Biochemist: The target is a glutaredoxin domain-containing protein from a Chitinophagaceae bacterium: MQIEDPSDKSFTIYSKTNCKYCVLVKGLLDEHKIPFIEINCDEYLSQDKQYFLNFIKEKAGREYKTFPMVFCDGKFVGGFLETERLIMDFDEKVEF

The starting binder is a nanobody: EVQLVESGGGLVQAGGSLRLSCVASGITIRGRLMAWYRQPPGNERDWVATIFRKMTLYADSVKGRFTVSRDNAKNTLYLQMNSLEPEDTATYYCWDETLNIWGQGTLVTVSS

In silico complex, binder last:
Amino acid sequence: MQIEDPSDKSFTIYSKTNCKYCVLVKGLLDEHKIPFIEINCDEYLSQDKQYFLNFIKEKAGREYKTFPMVFCDGKFVGGFLETERLIMDFDEKVEF
Amino acid sequence: EVQLVESGGGLVQAGGSLRLSCVASGITIRGRLMAWYRQPPGNERDWVATIFRKMTLYADSVKGRFTVSRDNAKNTLYLQMNSLEPEDTATYYCWDETLNIWGQGTLVTVSS
Repeated sequence: MQIEDPSDKSFTIYSKTNCKYCVLVKGLLDEHKIPFIEINCDEYLSQDKQYFLNFIKEKAGREYKTFPMVFCDGKFVGGFLETERLIMDFDEKVEF
Repeated sequence: EVQLVESGGGLVQAGGSLRLSCVASGITIRGRLMAWYRQPPGNERDWVATIFRKMTLYADSVKGRFTVSRDNAKNTLYLQMNSLEPEDTATYYCWDETLNIWGQGTLVTVSS
């Protein structure tokens, strides 16, 4: 199973079907005119959920099991709230 | 006090080019969520381009012709406008979205 890596030049959102906060984080970025890449993970979860979660753990540098999994410039951000904080805080130099 | 000051507007013939500057003071603009908007005469203010870190997005009407960029050393946001058309005539505004602060605007007039 080959899972797409996070983009090193944009936001990457790992999403799944029937995910409220996946819809909300896409809406947040759209509202602010910030481009992103969406990777729907339904097929990954269907094939091997633990392998997918291990992939995310490796890329994020910690265990993270909740959708969406958001990356910015290849670095892990978190979910909706962490993404909102990243784009709206006064001093956006701080990485998570 | 945070201020954004646009400059570089003027009269240009269709097909020409112009670069707008937005100089920020009281805030460091590196990486910040910022945008250019424009207001054609007698119309509402329209979105033109957005920048966040190095990510950019453009309105369809300007894509391929306009480029937004940021010079962190000069604390300045730029809008490079190429292949200008009369429909690009407007007052152009710089916006810091996080603080909801606008500049005063700079007028661009494109003649046929």

Where do they meet?

Structural biologist: Numbering sequentially along each chain, with no antibody scheme, the binder's Phe52 in CDR2 sits on a hydrophobic patch of target Phe11, Ile34, Leu86 and Ile87. Other binder residues meet target His32, Lys33, Pro35, Asp73 and Met88. All the structures and outcomes here come from computation, and none has been measured.

Biochemist: The starting nanobody is our reference until something improves on it. What do Arg30Ile in CDR1 and Phe52Asn do?

Structural biologist: Arg30 has no stable contact, while Phe52 covers that patch. Predicted affinity is much lower, and the binder cannot be placed reliably. A small polar amide probably replaces the ring poorly among hydrophobic side chains, though the two substitutions aren't separated.

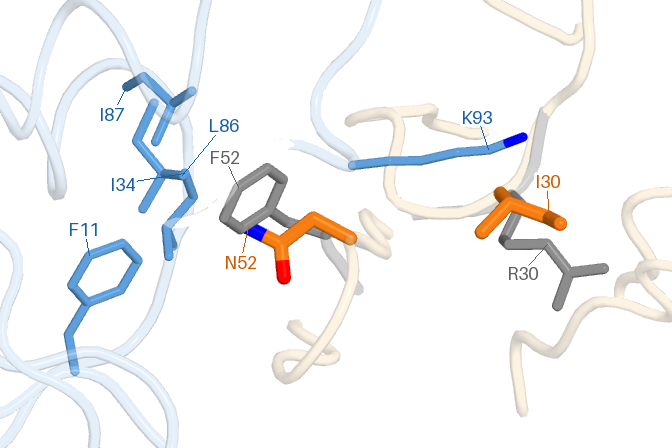
Phe52Asn and Arg30Ile, laid onto the earlier pose near target Phe11, Ile34, Leu86 and Ile87, with old side chains gray, new ones orange and target residues blue. The close-ups each come from a single predicted structure, whose polar contacts are dashed; the description keeps to bonds found in a majority of the models.

Biochemist: What about Thr50Arg, Phe52Leu and Glu97Tyr?

Structural biologist: Besides Phe52 on its patch, this changes Thr50, which rests against target Lys33, and Glu97 in CDR3, which hydrogen-bonds to target His32. The design is far less likely to bind, by the model, and its position is uncertain. Leucine may cover too little surface, or arginine may repel the target's lysine.

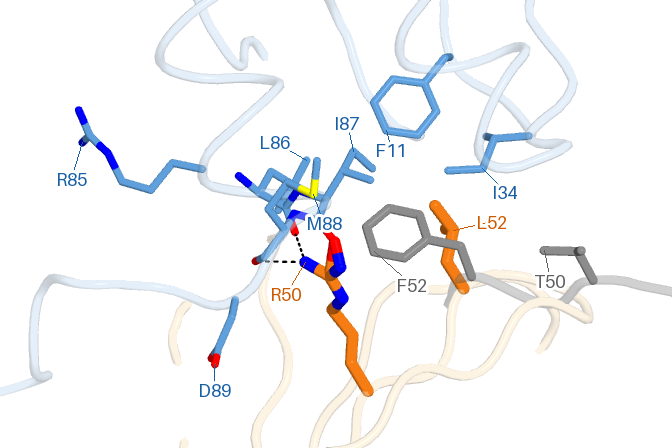
Phe52Leu and Thr50Arg, with target Phe11, Ile34, Leu86 and Ile87.

Biochemist: And Leu33Lys, Arg53Lys and Thr98Arg?

Structural biologist: Leu33 lies against target His32 and Ile34, Arg53 meets target Cys72 and forms a salt bridge with Asp73, and Thr98 touches target Met88. The modelled interaction gets much weaker, with no dependable arrangement. Lysine could in principle keep the salt bridge, so I suspect the new charges beside nonpolar surface.

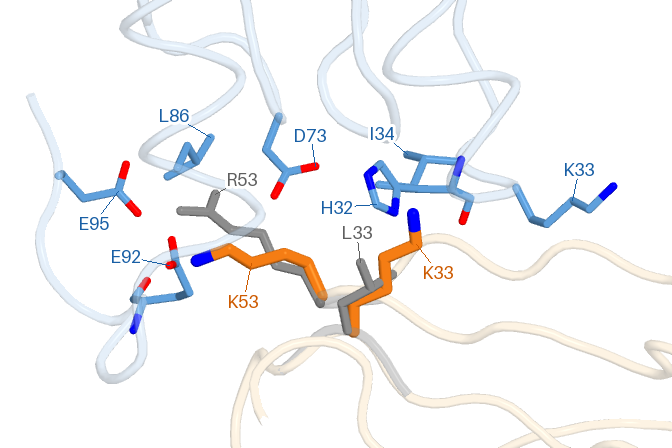
Arg53Lys and Leu33Lys, laid onto the earlier pose beside target His32, Ile34 and Asp73.

Biochemist: How does Arg32Tyr with Arg53Asn fare?

Structural biologist: Arg32 only grazes target Phe90 and Asp91, whereas Arg53 pairs with target Asp73. Predicted affinity falls sharply, and no clear binding mode emerges. Asparagine is short and neutral, so losing the salt bridge is a plausible cause.

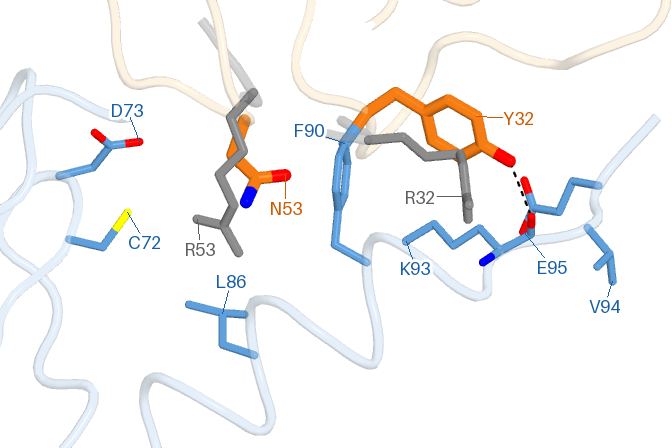
Arg53Asn and Arg32Tyr, with target Cys72, Asp73 and Phe90.

Biochemist: Suppose the substitutions are Leu33Met, Leu57Ile and Leu99His.

Structural biologist: Leu33 contacts target His32 and Ile34, Leu57 contacts target Lys33 and Pro35, and Leu99 has no regular partner. By the model, binding is much less likely, and the complex is poorly defined. The first two substitutions preserve hydrophobicity, so shape may matter there, but the histidine could also be responsible.

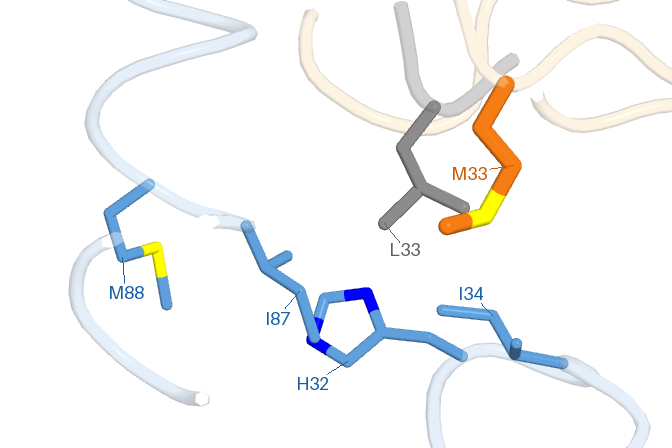
Leu33Met, with target His32, Ile34, Ile87 and Met88.

Biochemist: What happens with Arg30Asn and Lys54His?

Structural biologist: Neither original residue holds a contact with the target. The modelled interaction gets much stronger, and this design becomes the reference. The new residues make no lasting contact either, so their contacts don't explain the gain. Reduced positive charge or altered loop preferences might contribute.

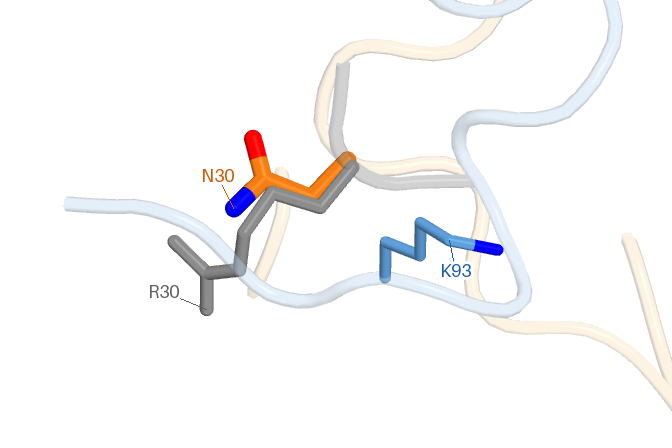
Arg30Asn, with target Lys93.

Biochemist: On that background, what do Leu33Gln, Thr50Val and Phe52Val do?

Structural biologist: Leu33 and Thr50 cover the target from His32 to Ile34, and Phe52 now reaches target Phe90 as well as its original patch. Predicted affinity is far lower, with no trustworthy placement. Valine probably cannot span the ring's footprint, and glutamine brings a polar group toward target Ile34.

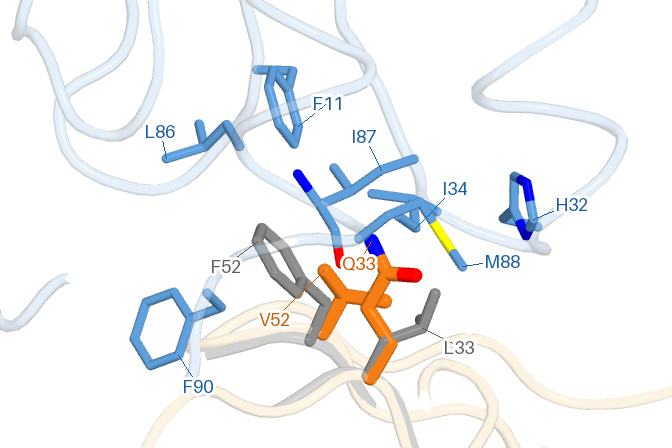
Phe52Val and Leu33Gln, laid onto the earlier pose near target Phe11, His32, Ile34 and Phe90.

Biochemist: And Thr28Ile, Asn30Asp and Thr98Ile?

Structural biologist: Of these, only Thr98 has a consistent partner, target Met88. Predicted affinity is higher, so all three substitutions enter the reference. Ile98 keeps that contact, Ile28 brushes target Val94, and Asp30 lightly touches target Phe90. Extra nonpolar surface may suit this hydrophobic stretch, though no single substitution can take the credit.

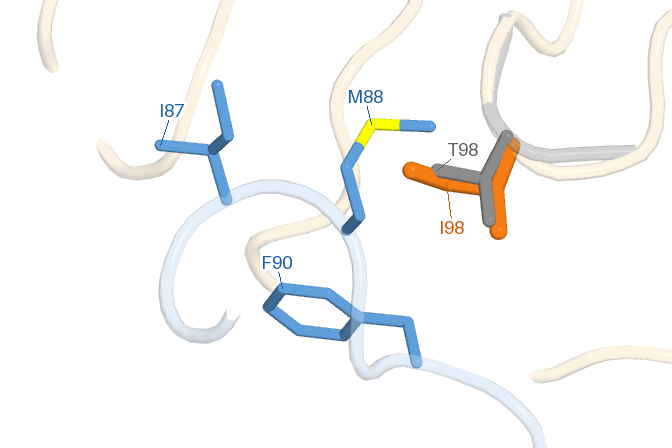
Thr98Ile, with target Ile87, Met88 and Phe90.

Biochemist: What about Ile28Ser, Gly31Val and Arg32Phe, all in CDR1?

Structural biologist: Ile28 and Gly31 skim target Val94 and Phe90, respectively. In this reference, Arg32 lies against that phenylalanine and hydrogen-bonds to its backbone. The modelled interaction weakens greatly. All three positions lose their contacts, while Phe52 loses target Phe90 and Arg53 loses target Cys72. A phenylalanine side chain cannot donate the hydrogen bond, which may help loosen the loop.

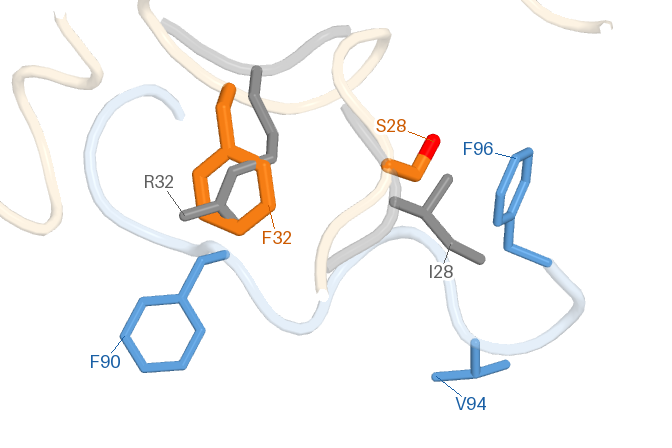
Arg32Phe and Ile28Ser, with target Phe90, Val94 and Phe96.

Biochemist: How about Arg32Ala, Thr50Asp and Leu57Phe?

Structural biologist: Arg32 holds target Phe90, Thr50 meets target Lys33, and Leu57 spans target Lys33 and Pro35. This design is much less likely to bind, by the model. It docks differently: Asp50 forms a salt bridge with target Lys20, Phe57 meets target Leu24 and Gly27, and Ala32 has no stable partner. The substitutions presumably fit the original site poorly, and the new contacts don't compensate.

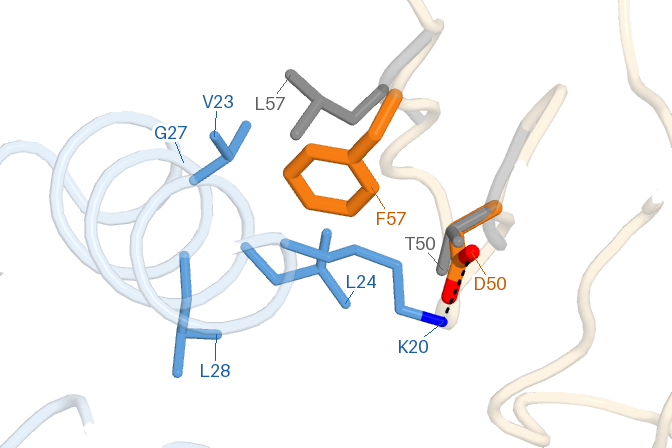
Leu57Phe and Thr50Asp, with the old binder laid onto the new pose near target Lys20, Leu24 and Gly27.

Biochemist: What comes of Gly31Leu with Leu57Pro?

Structural biologist: Gly31 sits at the edge of target Phe90, and Leu57 covers target Lys33 and Pro35. Predicted affinity drops steeply. Leu31 still only grazes its partner, Pro57 keeps just the target's Pro35, and Thr50 also loses target Lys33. Proline may lack the reach or distort the binder's backbone.

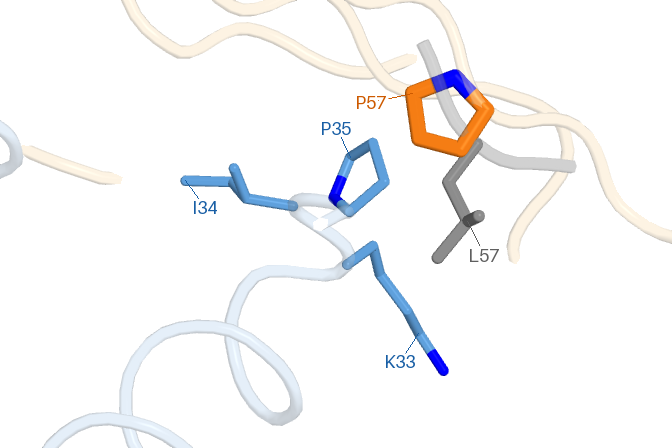
Leu57Pro, with target Lys33, Ile34 and Pro35.

Biochemist: And Gly26Ala with Leu57Val?

Structural biologist: Gly26 has glancing contacts with target Lys93, Val94 and Phe96, while Leu57 again bridges target Lys33 and Pro35. The result is a much weaker modelled interaction. Ala26 loses those light contacts, and Val57, like proline, misses target Lys33. Leucine's length appears useful, although replacing the flexible glycine could also cost something.

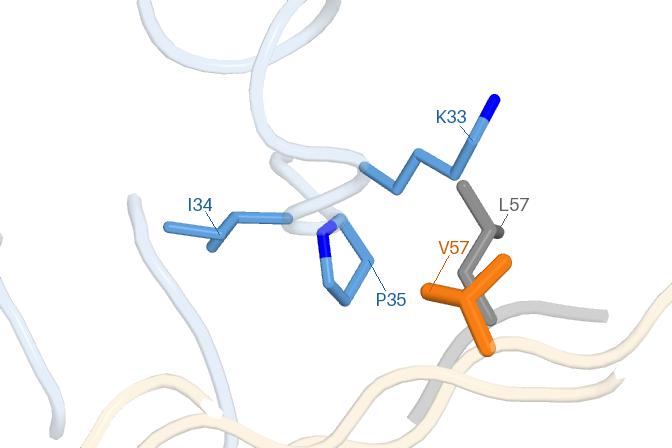
Leu57Val, with target Lys33, Ile34 and Pro35.

Biochemist: What do Gly31Arg and Leu33Ser give?

Structural biologist: Gly31 just reaches target Phe90, and Leu33 nestles against target His32 and Ile34. The model makes binding far less likely. Arg31 gains fuller contact with target Phe90, but Ser33 keeps only a faint touch on target His32. Lost hydrophobic packing may outweigh the added contact.

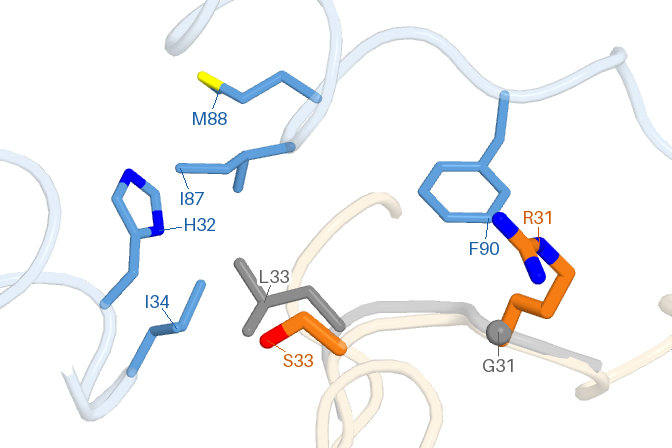
Leu33Ser and Gly31Arg, with target His32, Ile34 and Phe90.

Biochemist: Consider Asp30Gln, Arg32Leu and Thr56Asp.

Structural biologist: Asp30 brushes target Phe90, Arg32 bonds to its backbone, and Thr56 grazes target Pro35. Predicted affinity is much lower. Asp56 keeps its light contact, but Gln30, Leu32 and the unchanged Phe52 all lose target Phe90. As with phenylalanine and alanine at binder position 32, a nonpolar side chain seems unable to do arginine's job.

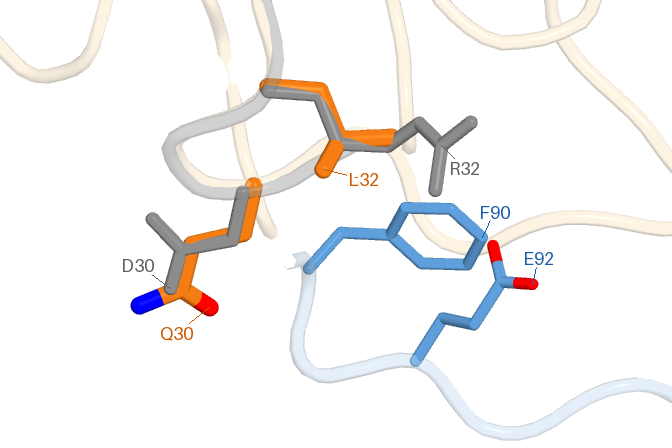
Arg32Leu and Asp30Gln, with target Phe90 and Glu92.

Biochemist: What about Glu97Asp and Ile98Val in CDR3?

Structural biologist: Glu97 hydrogen-bonds to target His32, and Ile98 leans on target Met88. The modelled interaction gets stronger, making this the reference. Asp97 preserves the hydrogen bond and packing, while Val98 now meets target Phe90. Each side chain is one carbon smaller with similar chemistry, which may let the loop settle more snugly.

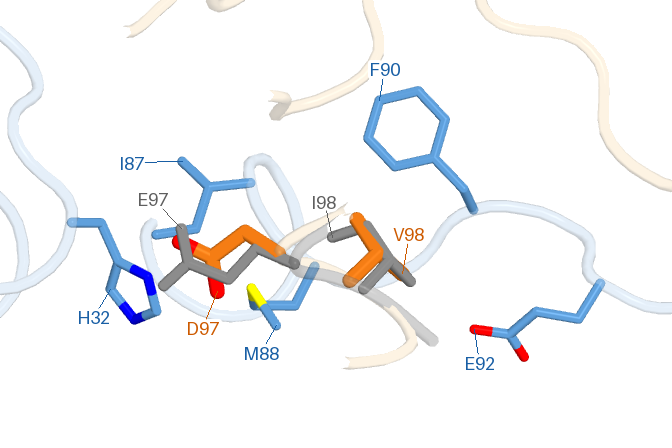
Ile98Val and Glu97Asp, with target His32, Met88 and Phe90.

Biochemist: How do Gly26Phe and Leu33Tyr compare with that?

Structural biologist: Gly26 now lightly touches target Glu92 and Val94, and Leu33 remains against target His32 and Ile34. Predicted affinity is far lower, and the binder finds no convincing position. Either aromatic ring could be too bulky for the space available.

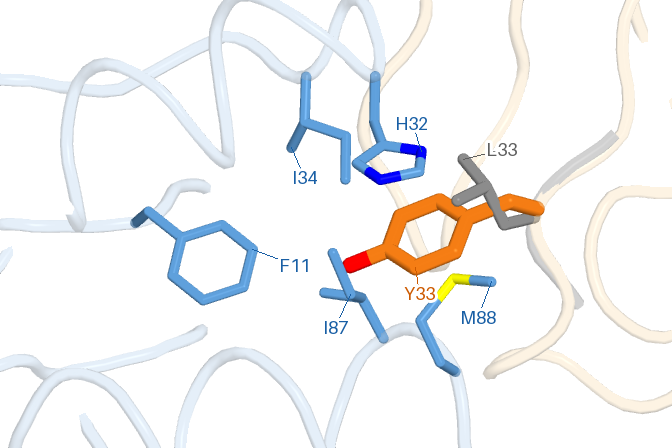
Leu33Tyr, laid onto the earlier pose near target Phe11, His32 and Ile34.

Biochemist: And Ile28Val with Asp30Met?

Structural biologist: Ile28 now rests against target Val94, while Asp30 skims target Phe90. Predicted affinity is essentially unchanged, so the reference stays. Val28 makes lighter contact, Met30 remains peripheral, and Asp97 loses its packing against target His32. These two CDR1 positions seem to allow some variation, perhaps because they lie at the rim.

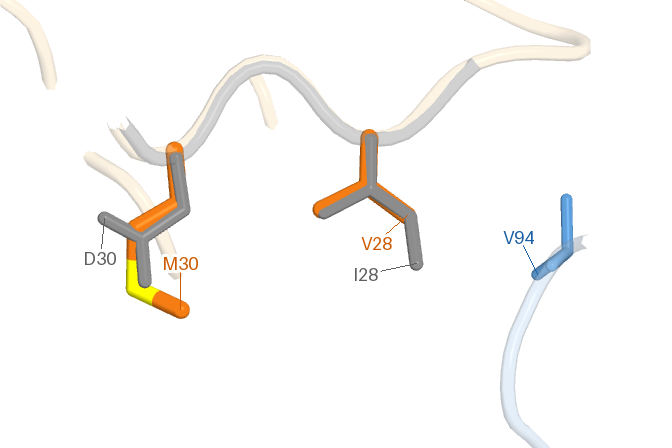
Ile28Val and Asp30Met, with target Val94.

Biochemist: What happens with Gly31Lys and Asp97Gln?

Structural biologist: Gly31 grazes target Phe90, and Asp97 hydrogen-bonds to target His32. Binding becomes much less likely, by the model. Lys31 lies against target Phe90, while Gln97 touches the histidine without the hydrogen bond. Losing that bond may be costly, but every design replacing Gly31 also fares poorly, so the cause stays open.

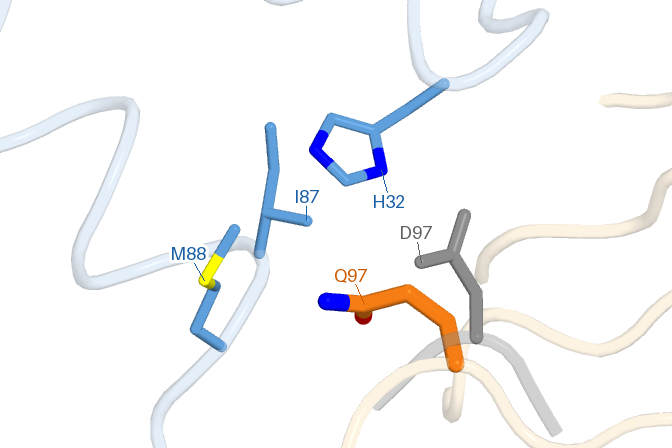
Asp97Gln, with target His32, Ile87 and Met88.

Biochemist: Which design is best overall?

Structural biologist: The one carrying Thr28Ile, Arg30Asp, Lys54His, Glu97Asp and Thr98Val relative to the start: EVQLVESGGGLVQAGGSLRLSCVASGIIIDGRLMAWYRQPPGNERDWVATIFRHMTLYADSVKGRFTVSRDNAKNTLYLQMNSLEPEDTATYYCWDDVLNIWGQGTLVTVSS

Its predicted affinity is much higher than the starting nanobody's, and its interface is modelled with confidence.

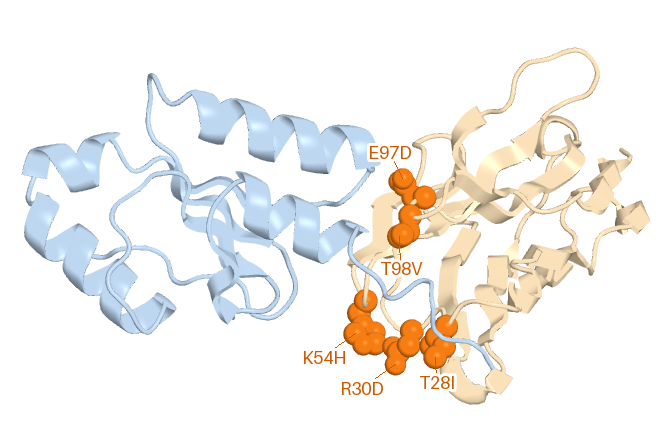
The whole final complex, with the target pale blue, the binder pale orange and side chains that differ from the start as orange spheres.

Biochemist: So what does this target want from a binder?

Structural biologist: The predictions favor a hydrophobic center: aromatic Phe52 on target Phe11, Ile34, Leu86, Ile87 and Phe90, with Leu33 and Leu57 along the target's His32 to Pro35. The binder's Trp47 and Met55 also contribute contacts but are never varied. Around that center, they favor Arg53 paired with target Asp73, Arg32 against target Phe90, and a short acid at binder position 97 bonding to target His32. Modest hydrophobic side chains, Ile28 and Val98, suit target Val94 and Phe90, and the better designs lack the original Arg30 and Lys54.

The predictions argue against shrinking Phe52, reshaping either contacting leucine, putting a charge at binder position 50, or replacing Gly26, Gly31 or the two contacting arginines. Because every design combines substitutions, each of these preferences remains an inference.